# An antibody Fv against a bacterial DUF2442 protein

The starting design is an antibody Fv set against the loops and helices of a bacterial DUF2442 domain-containing protein. All structures and binding outcomes here are computed, not measured. Numbering is sequential along each chain.

Target: MFTEVVKAEYAGGYRVRLWFNDHVEKTVDLENSLRGKVFEPLKNPELFKRFSVKFNTIEWENGADFAPEYLYALPVAD

Starting design: VH: EVQLQQSGAELVRPGALVKLSCKASGFSSNKYIFHWVKQRPEQGLEWIGWINRFDGETIYDPRFRGKASITADTSSNTAYLQLSSLTSEDAAVYYCATAPYLHSPELDYWGQGTTLTVSA VL: DIQMTQSPSSLFASLGGKVTITCKASQDIQINLAWFQHKPGKGPRLLIHYAHVLAPGIPSRFSGSGSGRDYSFSISNLEPEDIATYYCLQTGGGLTFGGGTKLEIK

Predicted starting complex, target first:
Amino acid sequence: MFTEVVKAEYAGGYRVRLWFNDHVEKTVDLENSLRGKVFEPLKNPELFKRFSVKFNTIEWENGADFAPEYLYALPVAD
Amino acid sequence: EVQLQQSGAELVRPGALVKLSCKASGFSSNKYIFHWVKQRPEQGLEWIGWINRFDGETIYDPRFRGKASITADTSSNTAYLQLSSLTSEDAAVYYCATAPYLHSPELDYWGQGTTLTVSA
Amino acid sequence: DIQMTQSPSSLFASLGGKVTITCKASQDIQINLAWFQHKPGKGPRLLIHYAHVLAPGIPSRFSGSGSGRDYSFSISNLEPEDIATYYCLQTGGGLTFGGGTKLEIK
Repeated sequence: MFTEVVKAEYAGGYRVRLWFNDHVEKTVDLENSLRGKVFEPLKNPELFKRFSVKFNTIEWENGADFAPEYLYALPVAD
Repeated sequence: EVQLQQSGAELVRPGALVKLSCKASGFSSNKYIFHWVKQRPEQGLEWIGWINRFDGETIYDPRFRGKASITADTSSNTAYLQLSSLTSEDAAVYYCATAPYLHSPELDYWGQGTTLTVSA
Repeated sequence: DIQMTQSPSSLFASLGGKVTITCKASQDIQINLAWFQHKPGKGPRLLIHYAHVLAPGIPSRFSGSGSGRDYSFSISNLEPEDIATYYCLQTGGGLTFGGGTKLEIK
């Protein structure tokens, strides 16, 4: 089965609420996941919250994206 | 289908330089990363470094700085591993591998490997 | 720089049996751990990523678990095709392979 993000909402800080194609819903904290050149701008909260769901995952305007399986495997944030 | 085709076996002399290639095909986007991995029979697998095909960023394991140089040609979807000042310790099988997301540390797809032999 | 200690370095097992391999990281890698199978003459094959998630097409007799610094990988109902060397890979900070485990089956 291929993991797919079907919906995502900003949940404050660096947290994102995610809905997956298997009906799992969870909030994850991406603060420690923003590593590398393409992710550095997303440490600015105004840019971080400007994501969309494309190609079954979350993506930002600058092309940064995450593997859906990574998002699925992350622990639930408080 | 995603495929990584690596260049053929190399036999080189100590002190020489070699450039290995890895051509990617079957990807639906330009957002992927090429990794290079060294495998010696008794030493296991060692990660050398990566190049981000999307923005050109390279990162190396410290053990390979000064030894390895990773580049890419985006028009041909080909990554290269250049190894300099070759010694017997560089004799190994070299694999390329790729991950299809910019935050994707998994090595989903692997090439067939390129055998490098270093002889006097 | 994250160190990975993989144990054991070699295993002998019977067909139909079960084996378990462990990897310990020098610091918390928060499930950023994958398991690979490597056979001579072929590229490594991804079995498990994110500590416990099976890669596409991998049978459920392969399993992984763990969190923090301590991770394990098991193969149940061993088959002759499982003869290989197995590696963990941490992806939580840089990339570091474990030292490998050679599995032999009688």

In CDR-H3, heavy Tyr101, Leu102 and His103 lie along the target loop around Asp65 and Phe66. Heavy Lys31 forms salt bridges with target Glu59 and Asp65, heavy Phe54 rests on Asn62 and Gly63, and heavy Glu57 hydrogen-bonds to the Lys37 backbone. Light Ile31 and Tyr50 cover the target helix bearing Glu69, Tyr70 and Ala73. Each mutant is compared with its parent, the best design so far.

## 1. Light Q30G

The light Q30G mutant's predicted affinity rises far above the parent's. Neither glutamine nor glycine at this CDR-L1 position holds a steady contact, but neighbouring light Ile31 now reaches target Tyr70 and Leu74. Heavy Tyr101 slips off target Thr57, and light Pro56 off Phe2. Glycine may let the loop seat its isoleucine better. Q30G is carried forward.

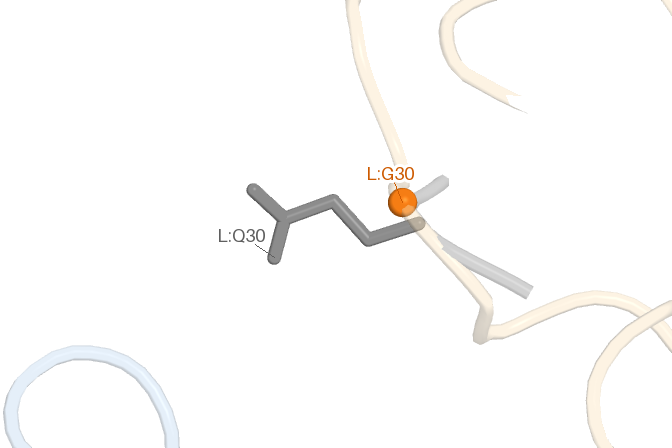
Light Q30G, with the old side chain gray and the new orange; target residues, blue in these close-ups, are too distant to be drawn. Dashes in these pictures mark polar contacts in a single prediction; the description keeps to bonds found in a majority of the models.

## 2. Heavy H103G

Heavy H103G sends modelled binding sharply up. The histidine packs against target Ser33, Phe39, Phe66 and Tyr70 and hydrogen-bonds to the Ser33 backbone. Glycine keeps only the backbone-to-backbone hydrogen bond with Asp65. Lost contacts cannot explain a gain; perhaps the side chain crowds the site or strains CDR-H3. H103G joins the parent.

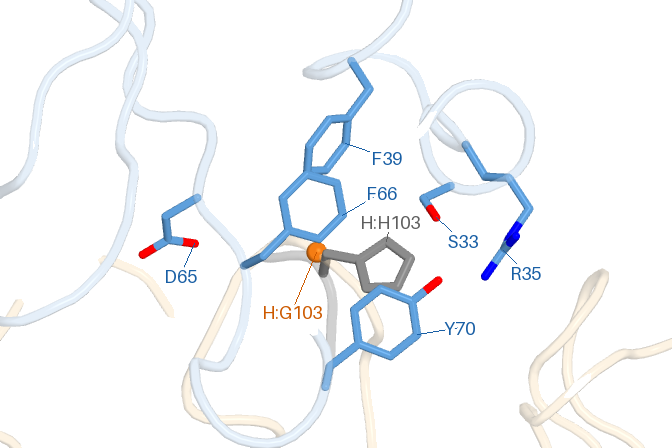
Heavy H103G beside target Ser33, Phe39, Asp65, Phe66 and Tyr70.

## 3. Heavy P105F

Following heavy P105F, the Fv is expected to bind about as tightly as the parent. The CDR-H3 proline has no lasting contact, whereas phenylalanine leans on target Arg35. An aromatic ring can pair well with arginine, but here it brings no evident benefit. The parent stands.

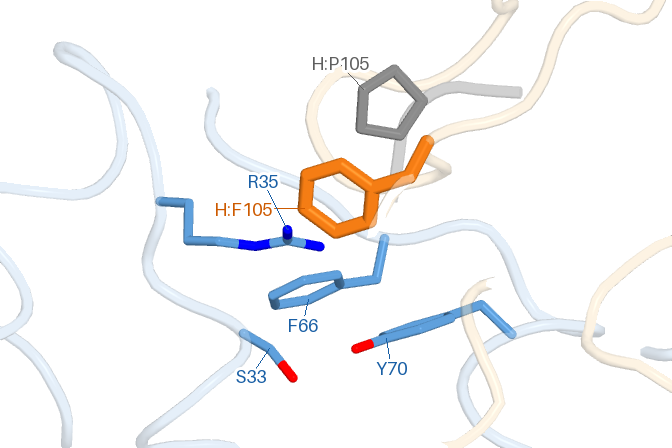
Heavy P105F near target Ser33, Arg35, Phe66 and Tyr70.

## 4. Heavy Y101L, L102T and S104N

The heavy Y101L, L102T and S104N mutant is predicted to be a much weaker binder. In the parent, heavy Tyr101 spans target Thr57 and Asp65 through Pro68, Leu102 meets Val38 and Phe39, and Ser104 touches Tyr70. The mutant cannot be placed reliably. Losing aromatic and hydrophobic surface is a plausible cause, though the substitutions cannot be separated. None is kept.

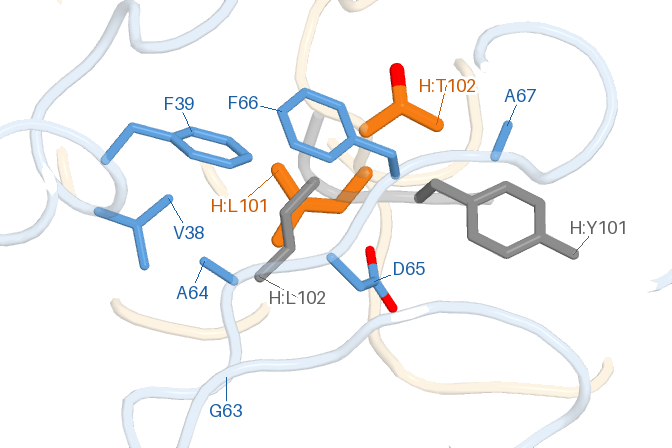
Heavy L102T and Y101L with target Val38, Phe39, Asp65, Phe66 and Ala67.

## 5. Heavy K31Y and F54S, light G92S

With heavy K31Y and F54S and light G92S, computed binding drops steeply. Tyrosine in CDR-H1 lies against target Asn62 and Gly63 but lacks the lysine's salt bridge to Glu59 and hydrogen bond to the Gly63 backbone. Serine in CDR-H2 gives up the phenylalanine's packing, and heavy Glu57 loses its bond to target Lys37. Light Ser92, like glycine, only grazes target Arg35. The heavy-chain losses seem the likelier cause, and the parent is retained.

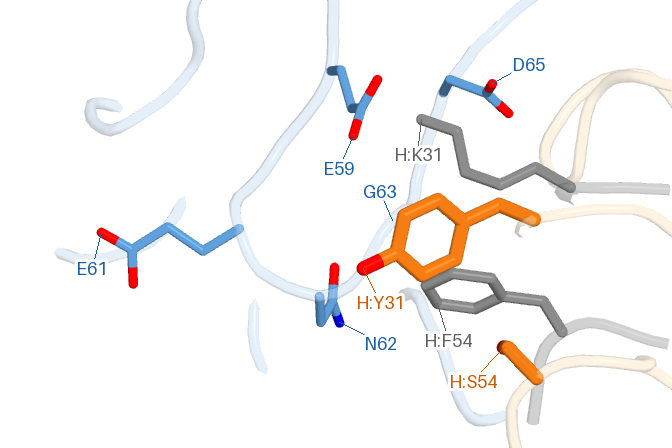
Heavy K31Y and F54S facing target Glu59, Asn62, Gly63 and Asp65.

## 6. Light I31L

The light I31L mutant's predicted affinity sinks far below the parent's. Isoleucine fits against target Tyr70, Ala73 and Leu74, while leucine holds none of them steadily. Since the two are isomers, this patch appears to select for shape, perhaps branching close to the backbone, as well as hydrophobicity. Isoleucine stays.

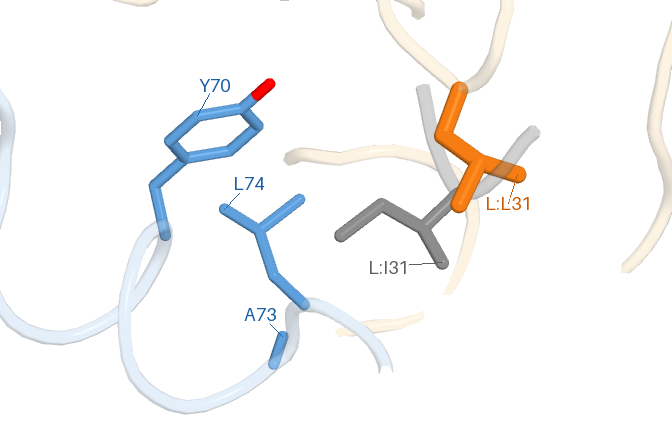
Light I31L against target Tyr70, Ala73 and Leu74.

## 7. Heavy Y101T, light V53I and G92S

Heavy Y101T with light V53I and G92S takes modelled binding far down. Heavy Thr101 still touches target Asp65, Phe66 and Ala67 but misses Thr57 and Pro68. Light Ile53 loses the valine's faint contact with target Ala73. New hydrogen bonds, from the light Ser92 backbone to target Arg35 and from heavy Ser104 to the Ala67 backbone, do not compensate. The missing ring is a likely but unisolated cause, and the mutant is set aside.

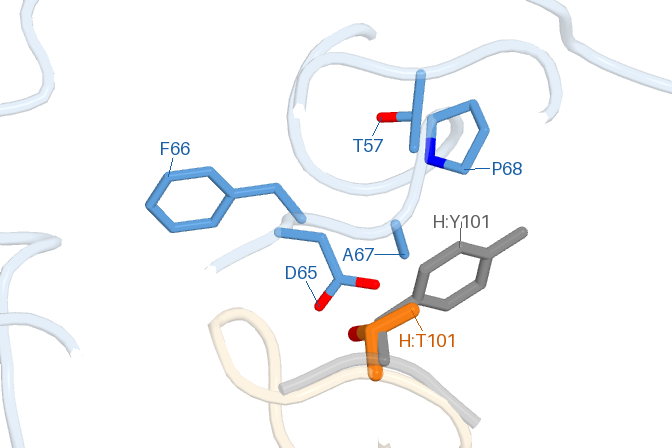
Heavy Y101T over target Thr57, Asp65, Phe66, Ala67 and Pro68.

## 8. Heavy E57S and Y101I, light Y50D

Following heavy E57S and Y101I and light Y50D, the Fv is expected to bind far less tightly. No dependable complex emerges. The substitutions remove the glutamate that meets target Lys37, the CDR-H3 tyrosine, and the CDR-L2 ring covering target Glu69, Tyr70 and Ala73. Aspartate might also repel Glu69. Any of these could contribute, and none is adopted.

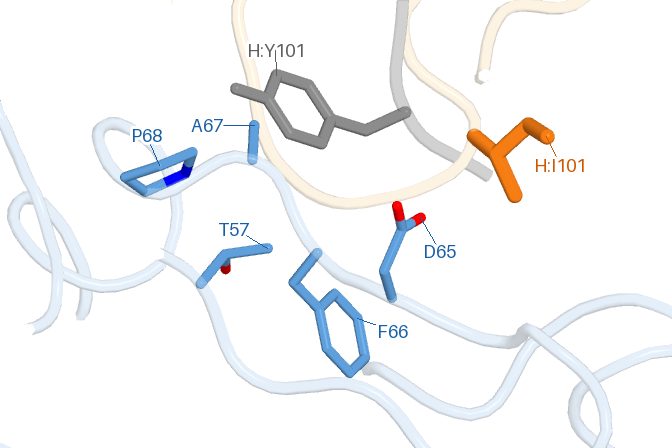
Heavy Y101I, laid onto the parent's pose, with target Thr57, Asp65, Phe66, Ala67 and Pro68.

## 9. Light V53L

Light V53L is predicted to be about as effective a binder as the parent. Valine in CDR-L2 just brushes target Ala73, while leucine packs against both Glu69 and Ala73. The added contact may be too peripheral to matter. Valine remains.

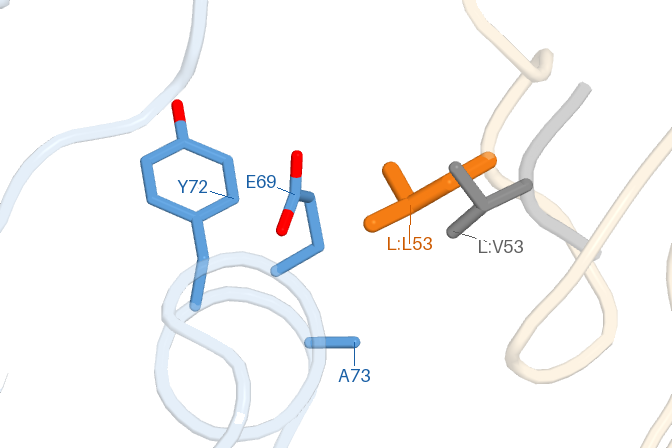
Light V53L beside target Glu69, Tyr72 and Ala73.

## 10. Light G94L

With light G94L, computed binding holds steady. Neither residue at this CDR-L3 position engages the target consistently, so the added hydrophobic surface presumably has nothing to cover. The parent is unchanged.

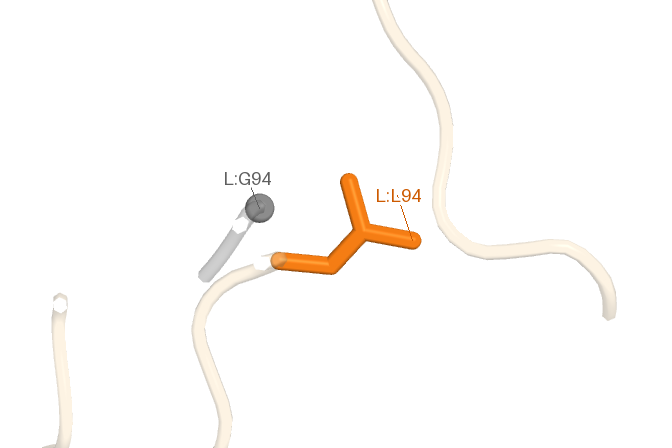
Light G94L, with no target residue near enough to be drawn.

## 11. Heavy K31P and F54S, light I31Y

With heavy K31P and F54S and light I31Y, predicted affinity falls far below the parent's. The mutant's placement is uncertain. Proline cannot pair with target Glu59, serine lacks the ring that covers Asn62 and Gly63, and tyrosine may be too bulky for the isoleucine's site. Their separate shares are unknown, and all are dropped.

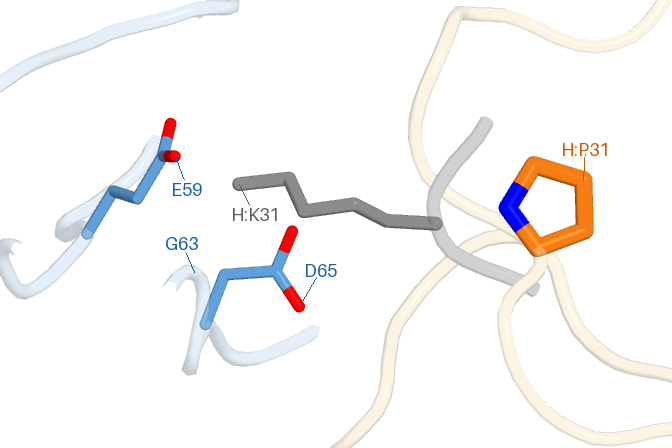
Heavy K31P near target Glu59, Gly63 and Asp65.

## 12. Heavy G103M

Heavy G103M brings modelled binding sharply down. Methionine keeps the glycine's backbone hydrogen bond with target Asp65, adds another with Ala67, and packs against Arg35, Phe39, Phe66 and Tyr70. Like histidine, it touches more than glycine yet fares worse. This suggests that a large side chain here costs more in crowding or loop strain than its contacts repay. Glycine is kept.

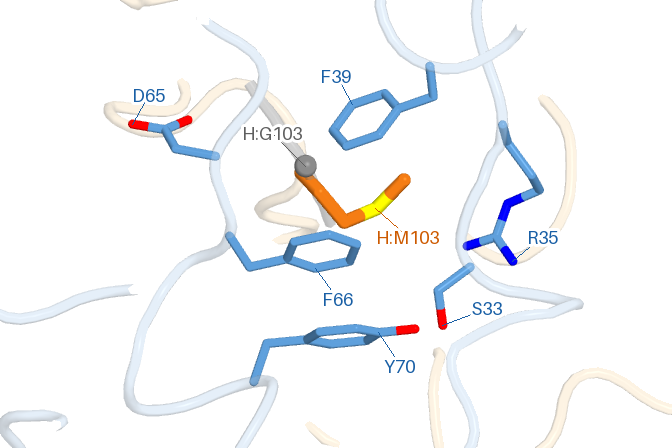
Heavy G103M among target Arg35, Phe39, Asp65, Phe66 and Tyr70.

## 13. Heavy L102M, light I31N and Y50W

Following heavy L102M and light I31N and Y50W, the Fv is expected to bind much more weakly. Its position on the target is unresolved. Flexible methionine replaces the leucine on target Val38 and Phe39, polar asparagine replaces the isoleucine on Leu74, and a larger ring replaces the tyrosine on Glu69. Each could spoil a close fit, so the cause stays open. The parent carries on.

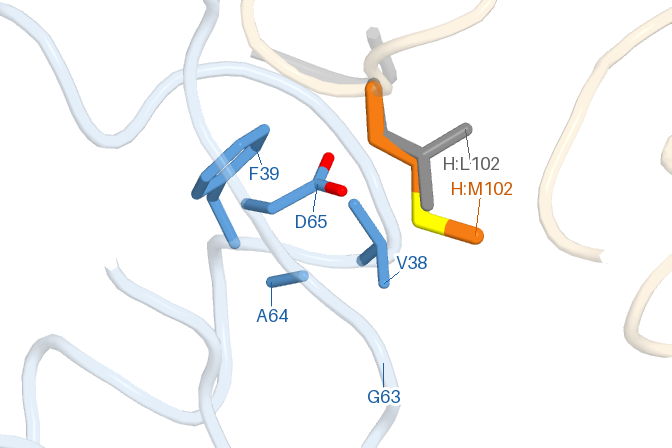
Heavy L102M with target Val38, Phe39 and Asp65.

## 14. Heavy P105F, E106S and D108K

The heavy P105F, E106S and D108K mutant is predicted to be a stronger binder. None of the replaced CDR-H3 residues has a steady contact. Now heavy Phe105 packs against target Arg35, Phe66 and Tyr70, heavy Lys108 forms a salt bridge with Glu69, and heavy Gly103 gains a backbone hydrogen bond with Ala67. Heavy Ser106 stays clear of the target.

Because P105F alone is neutral, the gain seems to need one or both of its companions. Removing two acidic side chains and adding a basic one may suit a surface bearing Asp65 and Glu69. All three are carried forward.

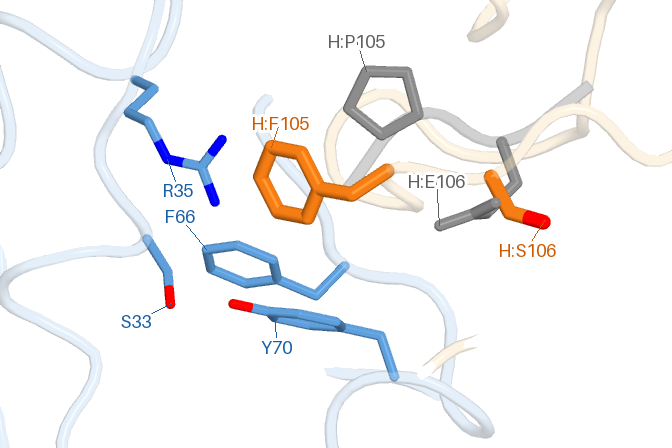
Heavy P105F and E106S near target Ser33, Arg35, Phe66 and Tyr70.

## 15. Heavy F54S

With heavy F54S alone, computed binding drops steeply. The ring covers target Val38, Asn62 and Gly63, and serine holds none of them. Contacts also fade between heavy Leu102 and target Phe39, heavy Gly103 and Ala67, and heavy Phe105 and Arg35, although heavy Lys31 regains its salt bridge with Asp65. The ring thus appears to steady the wider interface, and its loss may help explain mutants 5 and 11. Phenylalanine stays.

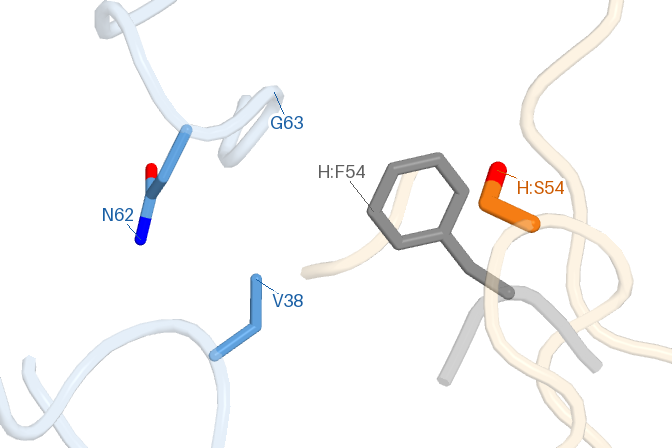
Heavy F54S against target Val38, Asn62 and Gly63.

## The resulting design

The best design carries light Q30G and heavy H103G, P105F, E106S and D108K. It is predicted to bind far better than the start, with a confidently modelled interface.

Final design: VH: EVQLQQSGAELVRPGALVKLSCKASGFSSNKYIFHWVKQRPEQGLEWIGWINRFDGETIYDPRFRGKASITADTSSNTAYLQLSSLTSEDAAVYYCATAPYLGSFSLKYWGQGTTLTVSA VL: DIQMTQSPSSLFASLGGKVTITCKASQDIGINLAWFQHKPGKGPRLLIHYAHVLAPGIPSRFSGSGSGRDYSFSISNLEPEDIATYYCLQTGGGLTFGGGTKLEIK

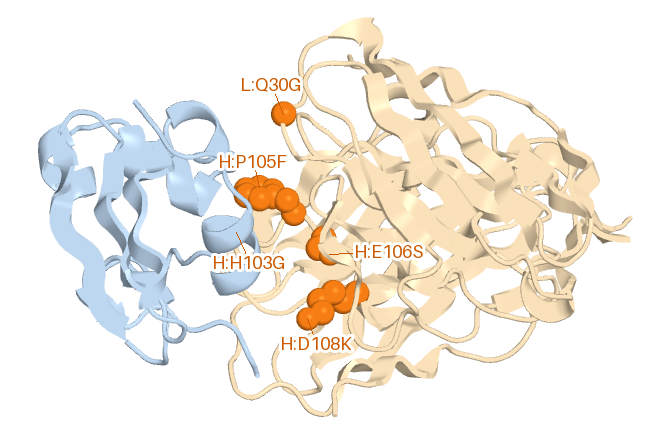
The whole complex, with the target pale blue, the binder pale orange and the side chains that differ from the start as orange spheres.

## What this target wants

The predictions favor glycine at heavy 103, whose backbone pairs with target Asp65 and Ala67, and at light 30, beside an isoleucine at light 31 that fits Tyr70, Ala73 and Leu74. They also favor phenylalanine at heavy 54 over the target's Asn62–Gly63 loop. Single substitutions support each of these choices.

Evidence from combined substitutions favors keeping heavy Tyr101 across the target's Asp65–Pro68 stretch, heavy Leu102 on Val38 and Phe39, heavy Glu57 at Lys37, and light Tyr50 on the Glu69 helix. Lysines at heavy 31 and 108 complement target Glu59 and Glu69, the latter as part of a set with heavy Phe105 and Ser106.

The models argue against large side chains at heavy 103, trading the interface's aromatic rings for smaller groups, and even a conservative leucine at light 31. Extra hydrophobic bulk at light 53 or 94 offers no predicted gain.